Side-chain chemistry of a minibinder against CpcT/CpeT 1

A surface that mixes charged loops, exposed backbone and hydrophobic patches poses a chemical problem: a binder must cover the greasy parts without stranding polar groups away from water. The site considered here, on chromophore lyase CpcT/CpeT 1 from Gloeobacter violaceus, was such a surface. All structures and binding effects below were predicted, and none was measured.

Target sequence: MLSSGQSESLNQPMRMVICCLLLSTGLLAAVPSPAEQNALPATERQVEEVVTRLTGIMTTTQQAQSDAARPDVRMTTCSVQLEGDKSKAIYLYQEQTMSNNLGAPYRQRLLRIAASADGRAVESAGFKFVEAKPLAGLCAKPAAERLIAPMALDGDPTCTVRLVQAGDKYMGTTPEGGCQSNVRGAARITNEITLYKEGMDTRDRGFDAQGNQVWGAKEEPYRFRRLTP

Starting binder, 81 residues: SEENERKLRELAEFMNELLPGLSVAELMEAALEIARQVTTVNEYASAILDYVQEQGGDVNDQYGLLMVIFELFDDDFFASL

In silico complex, binder last:
């Protein structure tokens, strides 16, 4: 049977005139083209941008000054090292306090920031701590002292947010169906996050086991803005 | 007033979930005493968080306590005391 061998022989790509190409490809293969130098995944650049925007100090103080019914809180985030981690993920320690009581965080998390497996988003996976209280104020320490042991983490991430770039901002929500919780009658909690260069808006909602919203119907998000440029 | 007592009781019931060794009545008394020492909801929230932690409660991941406080109280509550 003709295996189409005639066609294959006609178009022999190993025509070694490709040897001519050997000169060009051989030497140029050692030097990356501009496209190869720019081939870093866009999500790796987005991971670094999300980290930059999350890092530092943000407050809701401006919002609370214009609406006394709103909390005046501070969110402080810094880079840390997770002992023994060899991945490309970046780890951030984050704590939240009332602005008038910086020594008493009411929420503390390790955030693992990494490209999603499909390469289309930045994931922020939040870990709880076995004992969070001793970690208060970690971001005030020198970077070399910001070290987290894996044993300090209390299990798997509790609530992973996918952040997708939309123009000059990143937008994301908690997973479909929300994150498990037991806060004021809610079985699940959702967060909607918009991350700007200068701050972050968040909206929290709680849903009962039947999917009815039981709190968080407030019109306005919490508006975190960077304390210093 | 009855409205003020209702608000303090609702807060105390939430605090009791974090501090089961203290009765709701004891927690209402503490919440009222703290309320007399502050003038804003933000000051109140901070002081209540400190109280719960000092009593051995864990307020980490309990931002529901903040939501309760900011939903039940406003600055006028403290002015009325």
């Amino acid at each position: 049977m003709l295996s189409s061998g005639q066609s294959e022989s006609l178009n022999q790509p190993m025509r070694m005139v490709i040897c001519c190409l050997l000169l060009s490809t051989g030497l140029l293969a050692a030097v990356p083209s501009p496209a190869e130098q720019n081939a870093l995944p866009a999500t790796e650049r987005q991971v670094e941008e999300v980290v930059t925007r999350l890092t530092g100090i943000m407050t809701t103080t401006q919002q609370a000054q214009s609406d006394a019914a709103r909390p005046d809180v501070r969110m402080t985030t810094c880079s840390v090292q997770l002992e023994g981690d060899k991945s490309k993920a970046i780890y951030l320690y984050q704590e939240q306090t009332m602005s008038n009581n910086l020594g008493a965080p009411y929420r503390q998390r390790l955030l693992r920031i990494a490209a999603s497996a499909d390469g289309r988003a930045v994931e922020s996976a939040g870990f709880k701590f076995v004992e969070a209280k001793p970690l208060a104020g970690l971001c005030a320490k020198p970077a070399a002292e910001r070290l987290i042991a894996p044993m300090a983490l209390d299990g798997d991430p509790t609530c992973t947010v996918r952040l997708v770039q939309a123009g000059d901002k990143y937008m994301g929500t908690t997973p479909e169906g929300g994150c498990q919780s037991n806060v004021r009658g809610a079985a699940r909690i959702t967060n909607e996050i918009t991350l700007y260069k200068e701050g972050m808006d968040t909206r929290d909602r709680g849903f009962d086991a039947q999917g009815n919203q039981v709190w968080g119907a407030k019109e306005e998000p919490y508006r975190f803005r960077r304390l210093t440029p | 007033s009855e409205e003020n007592e209702r608000k303090l009781r609702e807060l105390a019931e939430f605090m009791n979930e974090l501090l089961p060794g203290l009765s709701v009545a004891e927690l209402m008394e503490a919440a009222l005493e703290i309320a007399r020492q502050v003038t804003t909801v933000n000051e109140y929230a901070s002081a209540i968080l400190d109280y719960v932690q000092e009593q051995g409660g864990d307020v980490n991941d309990q931002y529901g306590l903040l939501m309760v406080i900011f939903e039940l109280f406003d600055d006028d509550f403290f002015a009325s005391l």

The binder engaged mainly through helices 3 and 4, which covered target Met98 and Tyr106, while helices 1 and 4 met target Arg184. Each candidate was built on and compared with the template, the best design so far. Mutated positions always belong to the binder, and their contact partners to the target.

Candidate 1 combined p.Gln53Lys in helix 3 with p.Asp61Glu in helix 4. Gln53 had grazed target Ala104 and Pro105, while Asp61 paired backbones with Tyr106 and formed salt bridges to Arg107, Arg109 and Lys128. So mutated, the binder was predicted to bind about as before, and the template stayed. Glu61 kept the backbone bond but bridged only Arg109, suggesting that the full charge network was dispensable.

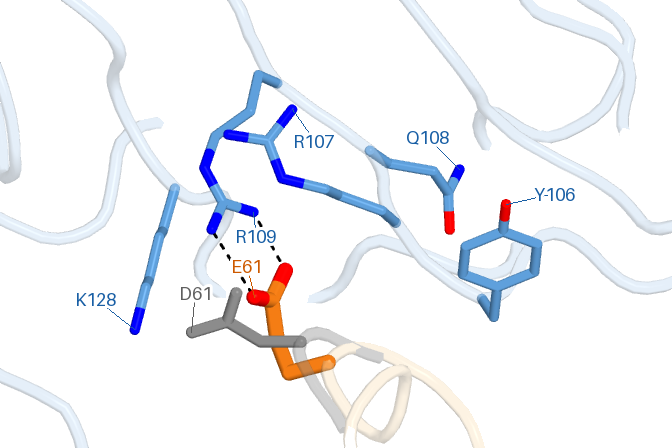
The p.Asp61Glu site, with the old side chain gray, the new one orange, and target residues including Tyr106, Arg107, Arg109 and Lys128 blue. Each close-up shows one of several predicted models, with close polar atoms joined by dashes; only those that persist from model to model count as bonds in the text.

Candidate 2 carried p.Asn42Met in helix 3 and p.Asn60Leu in helix 4. Asn42 had hydrogen-bonded to the backbone of target Arg70 and Asp72 and rested on Met98; Asn60 made only glancing contacts. Introduced together, the mutations compromised predicted affinity and were dropped. Met42 lay against Pro71, Asp72 and Met98 without those hydrogen bonds, a plausible cost, while Leu60 remained peripheral.

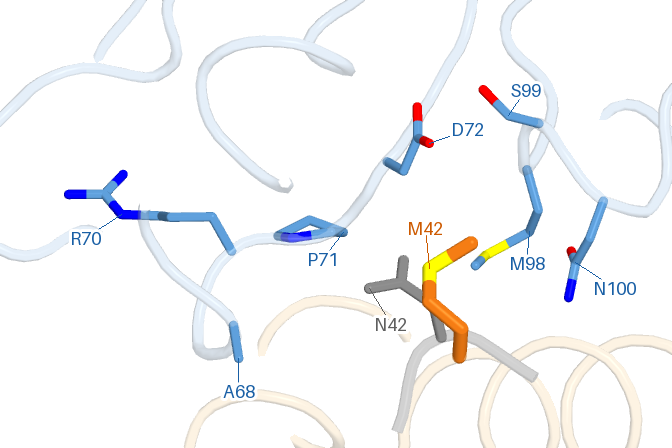
The p.Asn42Met site with target Arg70, Pro71, Asp72 and Met98.

Candidate 3 paired p.Phe14Tyr in helix 1 with p.Gln62Leu in helix 4. Phe14 had leaned on target Arg184, and Gln62 scarcely reached Tyr106. Predicted affinity was classed as improved, and this became the template. Tyr14 kept the Arg184 contact, while Leu62 settled against Tyr106. Covering that ring with a nonpolar side chain probably helped, although neither mutation was tested alone.

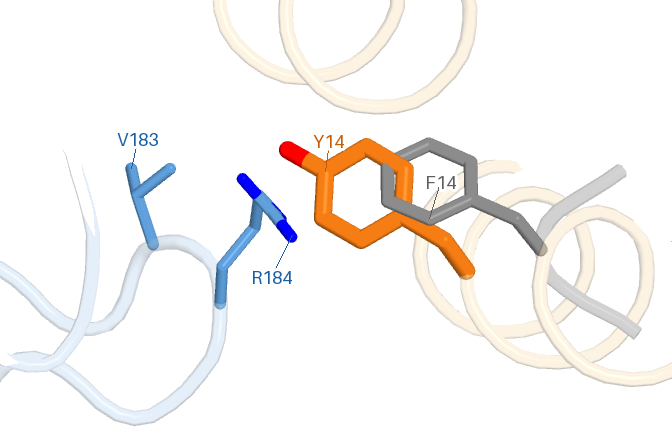
The p.Phe14Tyr site with target Val183 and Arg184.

Candidate 4 introduced p.Val59Gln in helix 4 and p.Asp75Tyr in helix 5. Val59 had rested against target Lys133, and Asp75 brushed Ala68. The computed verdict was an equivalent binder, so neither was kept. Gln59 only skimmed Gln108 and Ala132, and Tyr75 found no lasting partner, suggesting that both lay at the interface's edge.

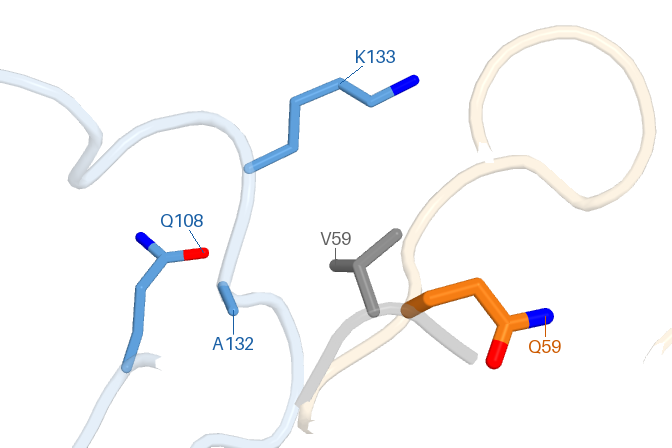
The p.Val59Gln site with target Gln108, Ala132 and Lys133.

Candidate 5 joined p.Asn42Tyr to the helix 4 mutations p.Tyr63His, p.Val68Trp and p.Glu71Lys. Asn42 had held the target backbone, Tyr63 contacted Tyr106 and hydrogen-bonded to Asp204, and Val68 and Glu71 met Arg184, the latter through a salt bridge. Applied to the template, the set was modelled as binding-neutral and was not retained. Tyr42 bonded to the backbone of Asp72, Ser99 and Asn100, His63 kept the Asp204 bond, and Trp68 stayed on Arg184. Lys71 turned to the Val214 backbone, but binder Glu13 and Glu17 now bridged Arg184, perhaps compensating.

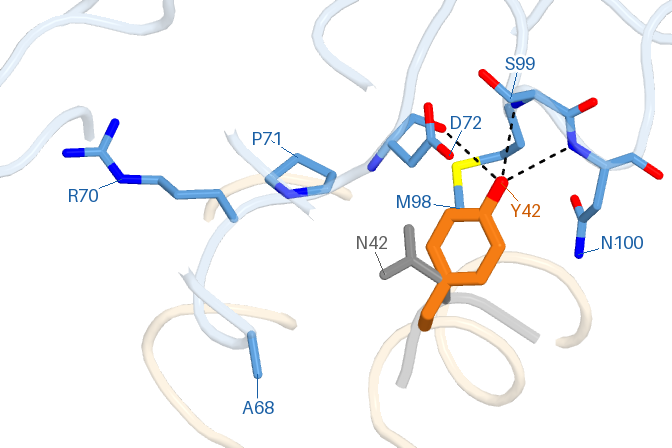
The p.Asn42Tyr site with target Asp72, Met98, Ser99 and Asn100.

Candidate 6 made p.Asp61Arg and p.Met67Gln in helix 4. In this template Asp61 had no stable partner, while Met67 lay on target Trp215. The pair was predicted to be neutral for binding and was left behind. Arg61 brushed Asn182, and Gln67 touched both Trp215 and Arg184, so apparently little had been lost.

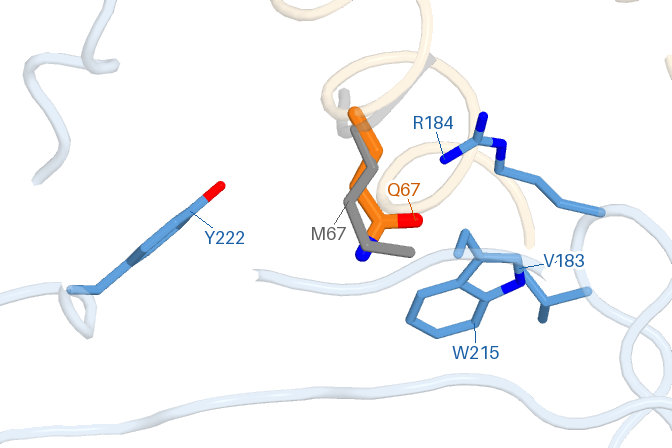
The p.Met67Gln site with target Arg184 and Trp215.

Candidate 7 combined p.Glu43Ser in helix 3 with p.Glu71Asp. Glu43 had grazed target Asn100, and Glu71 paired with Arg184. The binder was expected to bind as readily as before, leaving the template unchanged. Ser43 remained marginal and Asp71 preserved the salt bridge, so the shorter acid seemed sufficient.

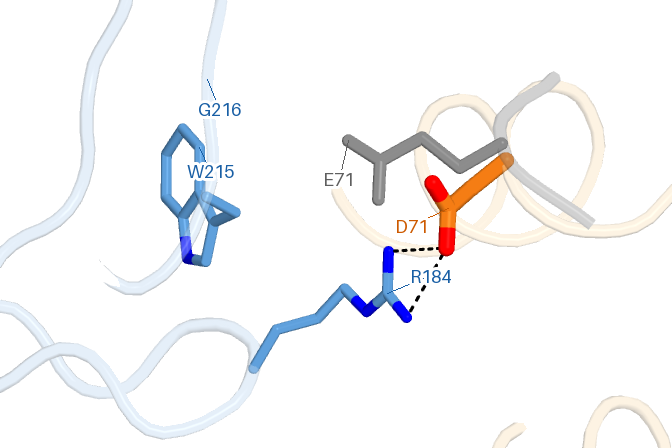
The p.Glu71Asp site with target Arg184, Trp215 and Gly216.

Candidate 8 carried p.Ser46Gln and p.Asp50Tyr in helix 3, plus p.Asp61Tyr and p.Glu71Tyr. Ser46 had hydrogen-bonded to target Asn100 and Asn101, and Asp50 to Asn101; Asp61 was free and Glu71 bridged Arg184. Together the mutations gave a compromised predicted affinity and were discarded. The binder shifted: Gln46 bonded to Asn100, Tyr50 lost contact, Tyr61 bonded to Lys128, and Tyr71 moved to the stretch around Trp215. These contacts apparently could not offset the disturbed polar anchoring.

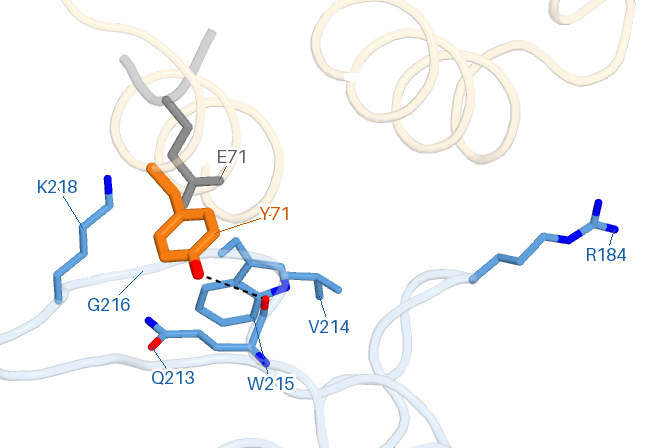
The p.Glu71Tyr site with target Arg184, Gln213, Val214, Trp215 and Lys218.

Candidate 9 comprised p.Asn42Asp, p.Asp50Asn, p.Leu62Ile and p.Tyr63Ile. Asn42 had bonded to target Arg70 and Asp72, and Asp50 to Asn101; Leu62 and Tyr63 covered Tyr106, with Tyr63 also reaching Asp204. Computed affinity fell into the compromised class, and the template stood. Asn50 and Ile62 kept their partners, but Asp42 lost the Arg70 bond and Ile63 lost Asp204. Losing Asp204, or placing an acid beside Asp72, may have been responsible.

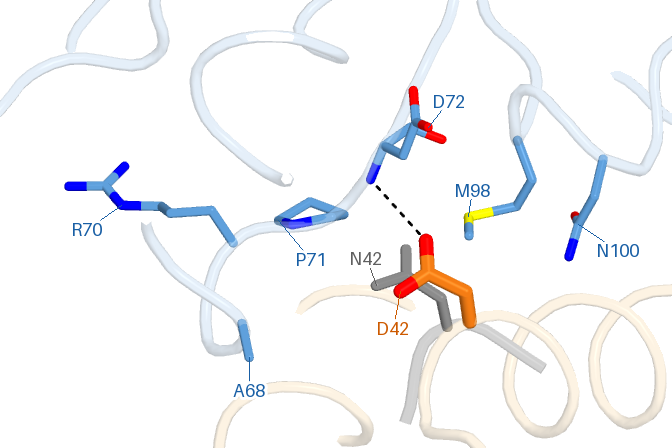
The p.Asn42Asp site with target Arg70, Asp72, Met98 and Asn100.

Candidate 10 brought together p.Asn42Gln, p.Val59Glu and p.Val68Ala. Asn42 had gripped the target's Arg70 loop, Val59 touched Lys133, and Val68 touched Arg184. The predicted verdict was an improved binder, and all three entered the template. Gln42 kept both bonds to the loop backbone, and its own backbone bonded to Asn100. Glu59 had no consistent partner, Ala68 still met Arg184, and binder Asn60 paired backbones with target Gln108. The added hydrogen bonds may explain the gain, though no single mutation could be credited.

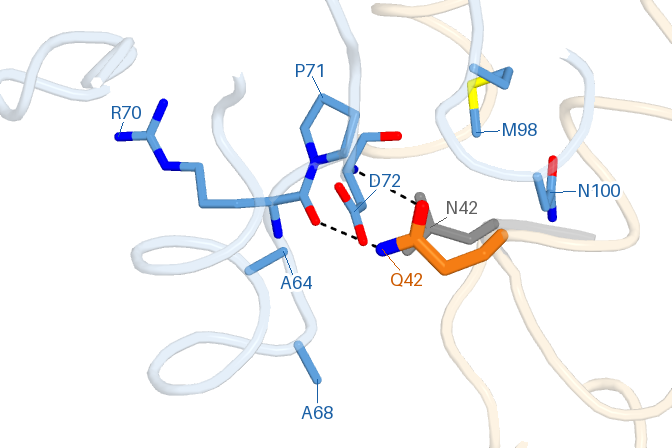
The p.Asn42Gln site with target Arg70, Pro71, Asp72 and Asn100.

Candidate 11 paired p.Gln53Met with p.Gly64Tyr in helix 4. Gln53 had bonded to the target Pro105 backbone, and Gly64 hardly reached Val183 and Arg184. Applied to the template, the pair was binding-neutral in the prediction and was not adopted. Met53 lay on Tyr106, while Tyr64 covered Val183 and Trp215 and bonded to Arg107. Binder Gln42 and Ser46 lost their bonds to target Asn100, possibly cancelling the benefit.

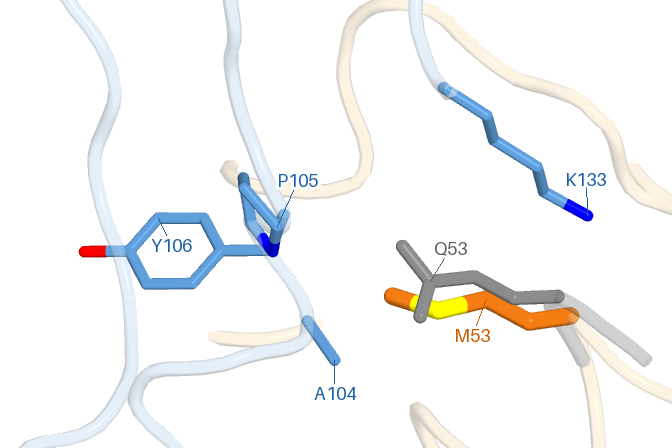
The p.Gln53Met site with target Ala104, Pro105, Tyr106 and Lys133.

Candidate 12 combined p.Glu43Gln, p.Gln53Met, p.Asp61Arg and p.Gly64Tyr. Gln53 and Gly64 began as just described, Glu43 grazed target Asn100, and Asp61 in this template bridged Arg107 and Arg109. The set was predicted to be slightly beneficial for binding and became the template. Arg61 bonded to the Asn182 backbone and leaned on Val183, while Tyr64 nestled against Val183, Ile189 and Trp215. Gln43 and Met53 made only faint contact. Since Arg61 and Tyr64 had each appeared in a neutral candidate, they may have worked better together.

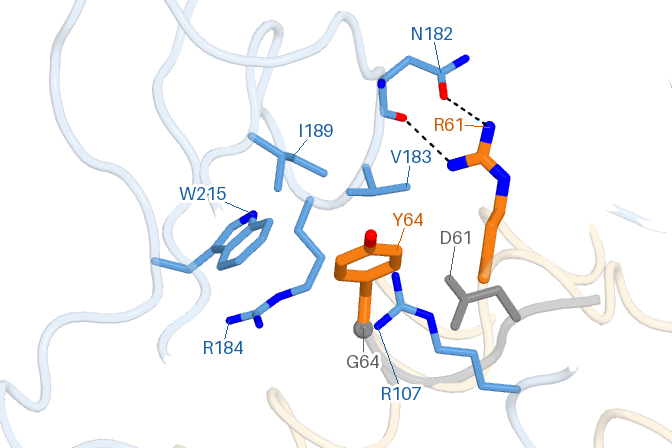
The p.Asp61Arg and p.Gly64Tyr sites, with the old binder laid onto the new pose, beside target Asn182, Val183, Ile189 and Trp215.

Candidate 13 carried p.Tyr14Phe, p.Glu59Ser, p.Asn60Ser and the loop mutation p.Asp74Gly. Tyr14 had rested on target Arg184, Glu59 bonded to the Ala132 backbone, Asn60 touched Lys128, and Asp74 was unengaged. The binder was predicted to bind as before, and the template was retained. Phe14 covered Val183 and Arg184, while the serines and glycine made little or no contact. Neither the tyrosine hydroxyl nor the contacts from positions 59 and 60 seemed essential.

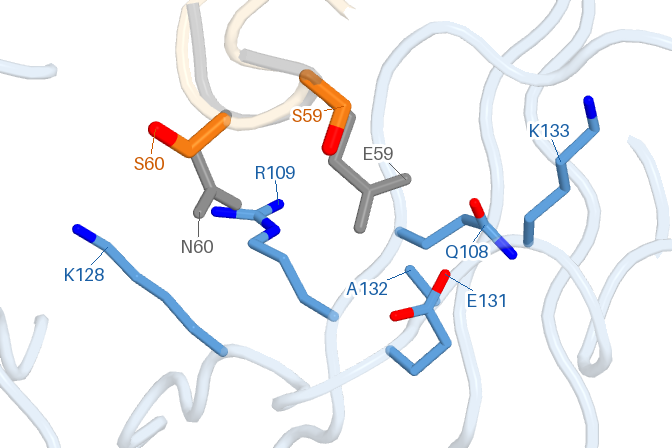
The p.Glu59Ser and p.Asn60Ser sites with target Gln108, Lys128 and Ala132.

Candidate 14 introduced p.Glu59Tyr, p.Asn60Lys and p.Glu71Leu, replacing the partners of target Ala132, Lys128 and Arg184, respectively. They gave a severely compromised predicted affinity and were rejected. The binder could not be placed reliably, so no contacts explained the result. Lysine near a basic patch, or leucine in place of a salt bridge, were possible causes only.

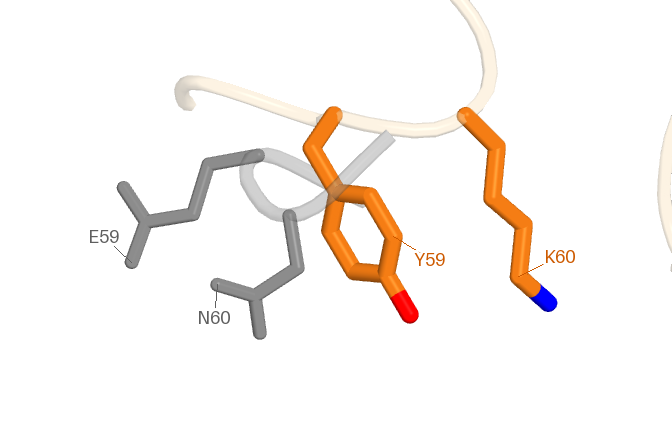
The p.Glu59Tyr and p.Asn60Lys sites, with the old binder laid onto the new pose and no target residue near enough to draw.

Candidate 15 paired p.Ala25Glu in helix 2 with p.Ala68Phe. Ala25 had lacked a partner, and Ala68 touched target Arg184. Modelled affinity was classed as unaltered, and neither was kept. Glu25 stayed unengaged and Phe68 met the same arginine, whose flexibility may have accommodated neighbors of different sizes.

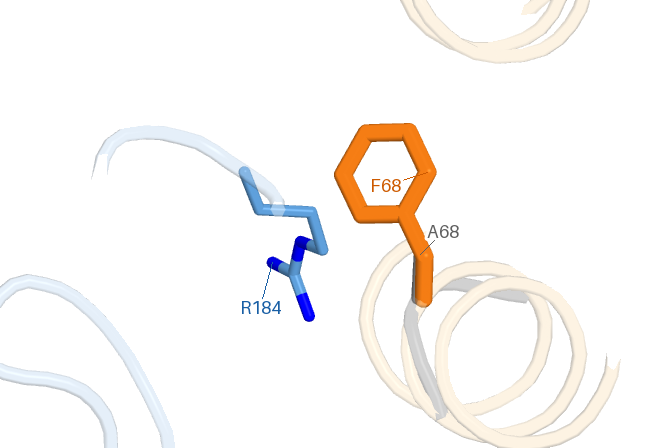
The p.Ala68Phe site with target Arg184.

Candidate 16 combined p.Gln42Trp, p.Arg61Leu and p.Ala68Asp. Gln42 had bonded to the target backbone at Arg70 and Asp72, and Arg61 at Asn182, while Ala68 touched Arg184. The computed verdict was an impaired binder, so the template stayed. Trp42 lay across Pro71, Asp72, Met98 and Asn100, and Leu61 on Val183, but neither kept its hydrogen bonds. That loss probably outweighed a new salt bridge from Asp68 to Arg184.

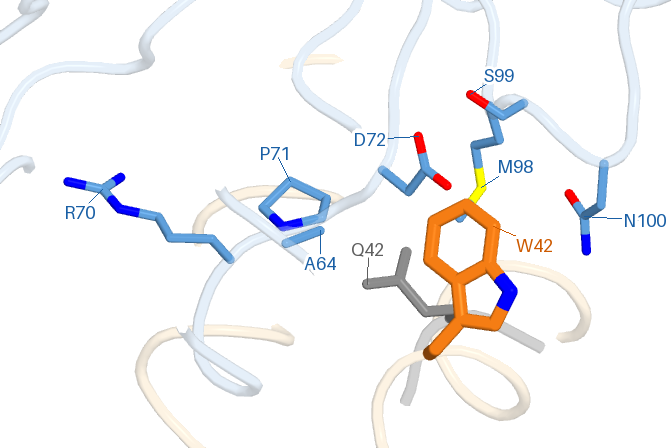
The p.Gln42Trp site with target Arg70, Pro71, Asp72, Met98 and Asn100.

The best design overall was candidate 12, predicted to bind far better than the start, with a confidently modelled interface. It carried p.Phe14Tyr, p.Asn42Gln, p.Glu43Gln, p.Gln53Met, p.Val59Glu, p.Asp61Arg, p.Gln62Leu, p.Gly64Tyr and p.Val68Ala.

Final sequence: SEENERKLRELAEYMNELLPGLSVAELMEAALEIARQVTTVQQYASAILDYVMEQGGDENRLYYLLMAIFELFDDDFFASL

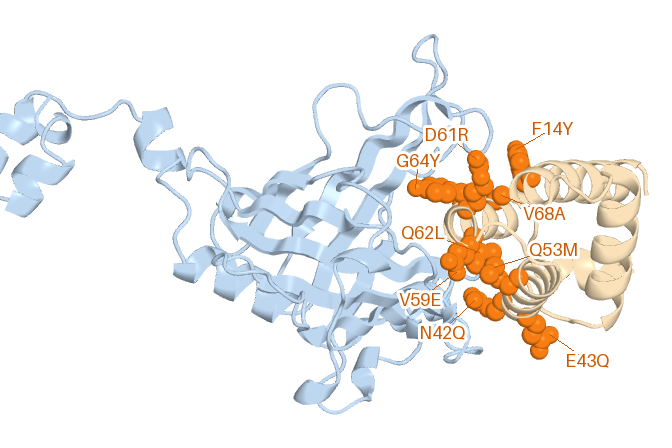
The whole final complex, with the target pale blue, the binder pale orange, and side chains that differ from the start as orange spheres.

The predictions favored a nonpolar center, with binder Ala45, Leu49, Leu62, Leu66 and Phe70 covering target Met98 and Tyr106, and binder Tyr64 and Met67 against target Trp215. Around it they favored hydrogen bonds: a neutral amide at binder position 42 for the Arg70 and Asp72 backbone, small polar residues at 46 and 50 for Asn100 and Asn101, tyrosine or histidine at 63 for Asp204, and, alongside Tyr64, arginine at 61 for Asn182. Target Arg184 was suited by an aromatic residue at binder position 14 and a nearby acid, usually at 71, while size at 68 mattered little. Although mutations always came in groups, the predictions argued against methionine, tryptophan or aspartate at 42, bulkier residues at 46 and 50, isoleucine at 63, and leucine or tyrosine at 71.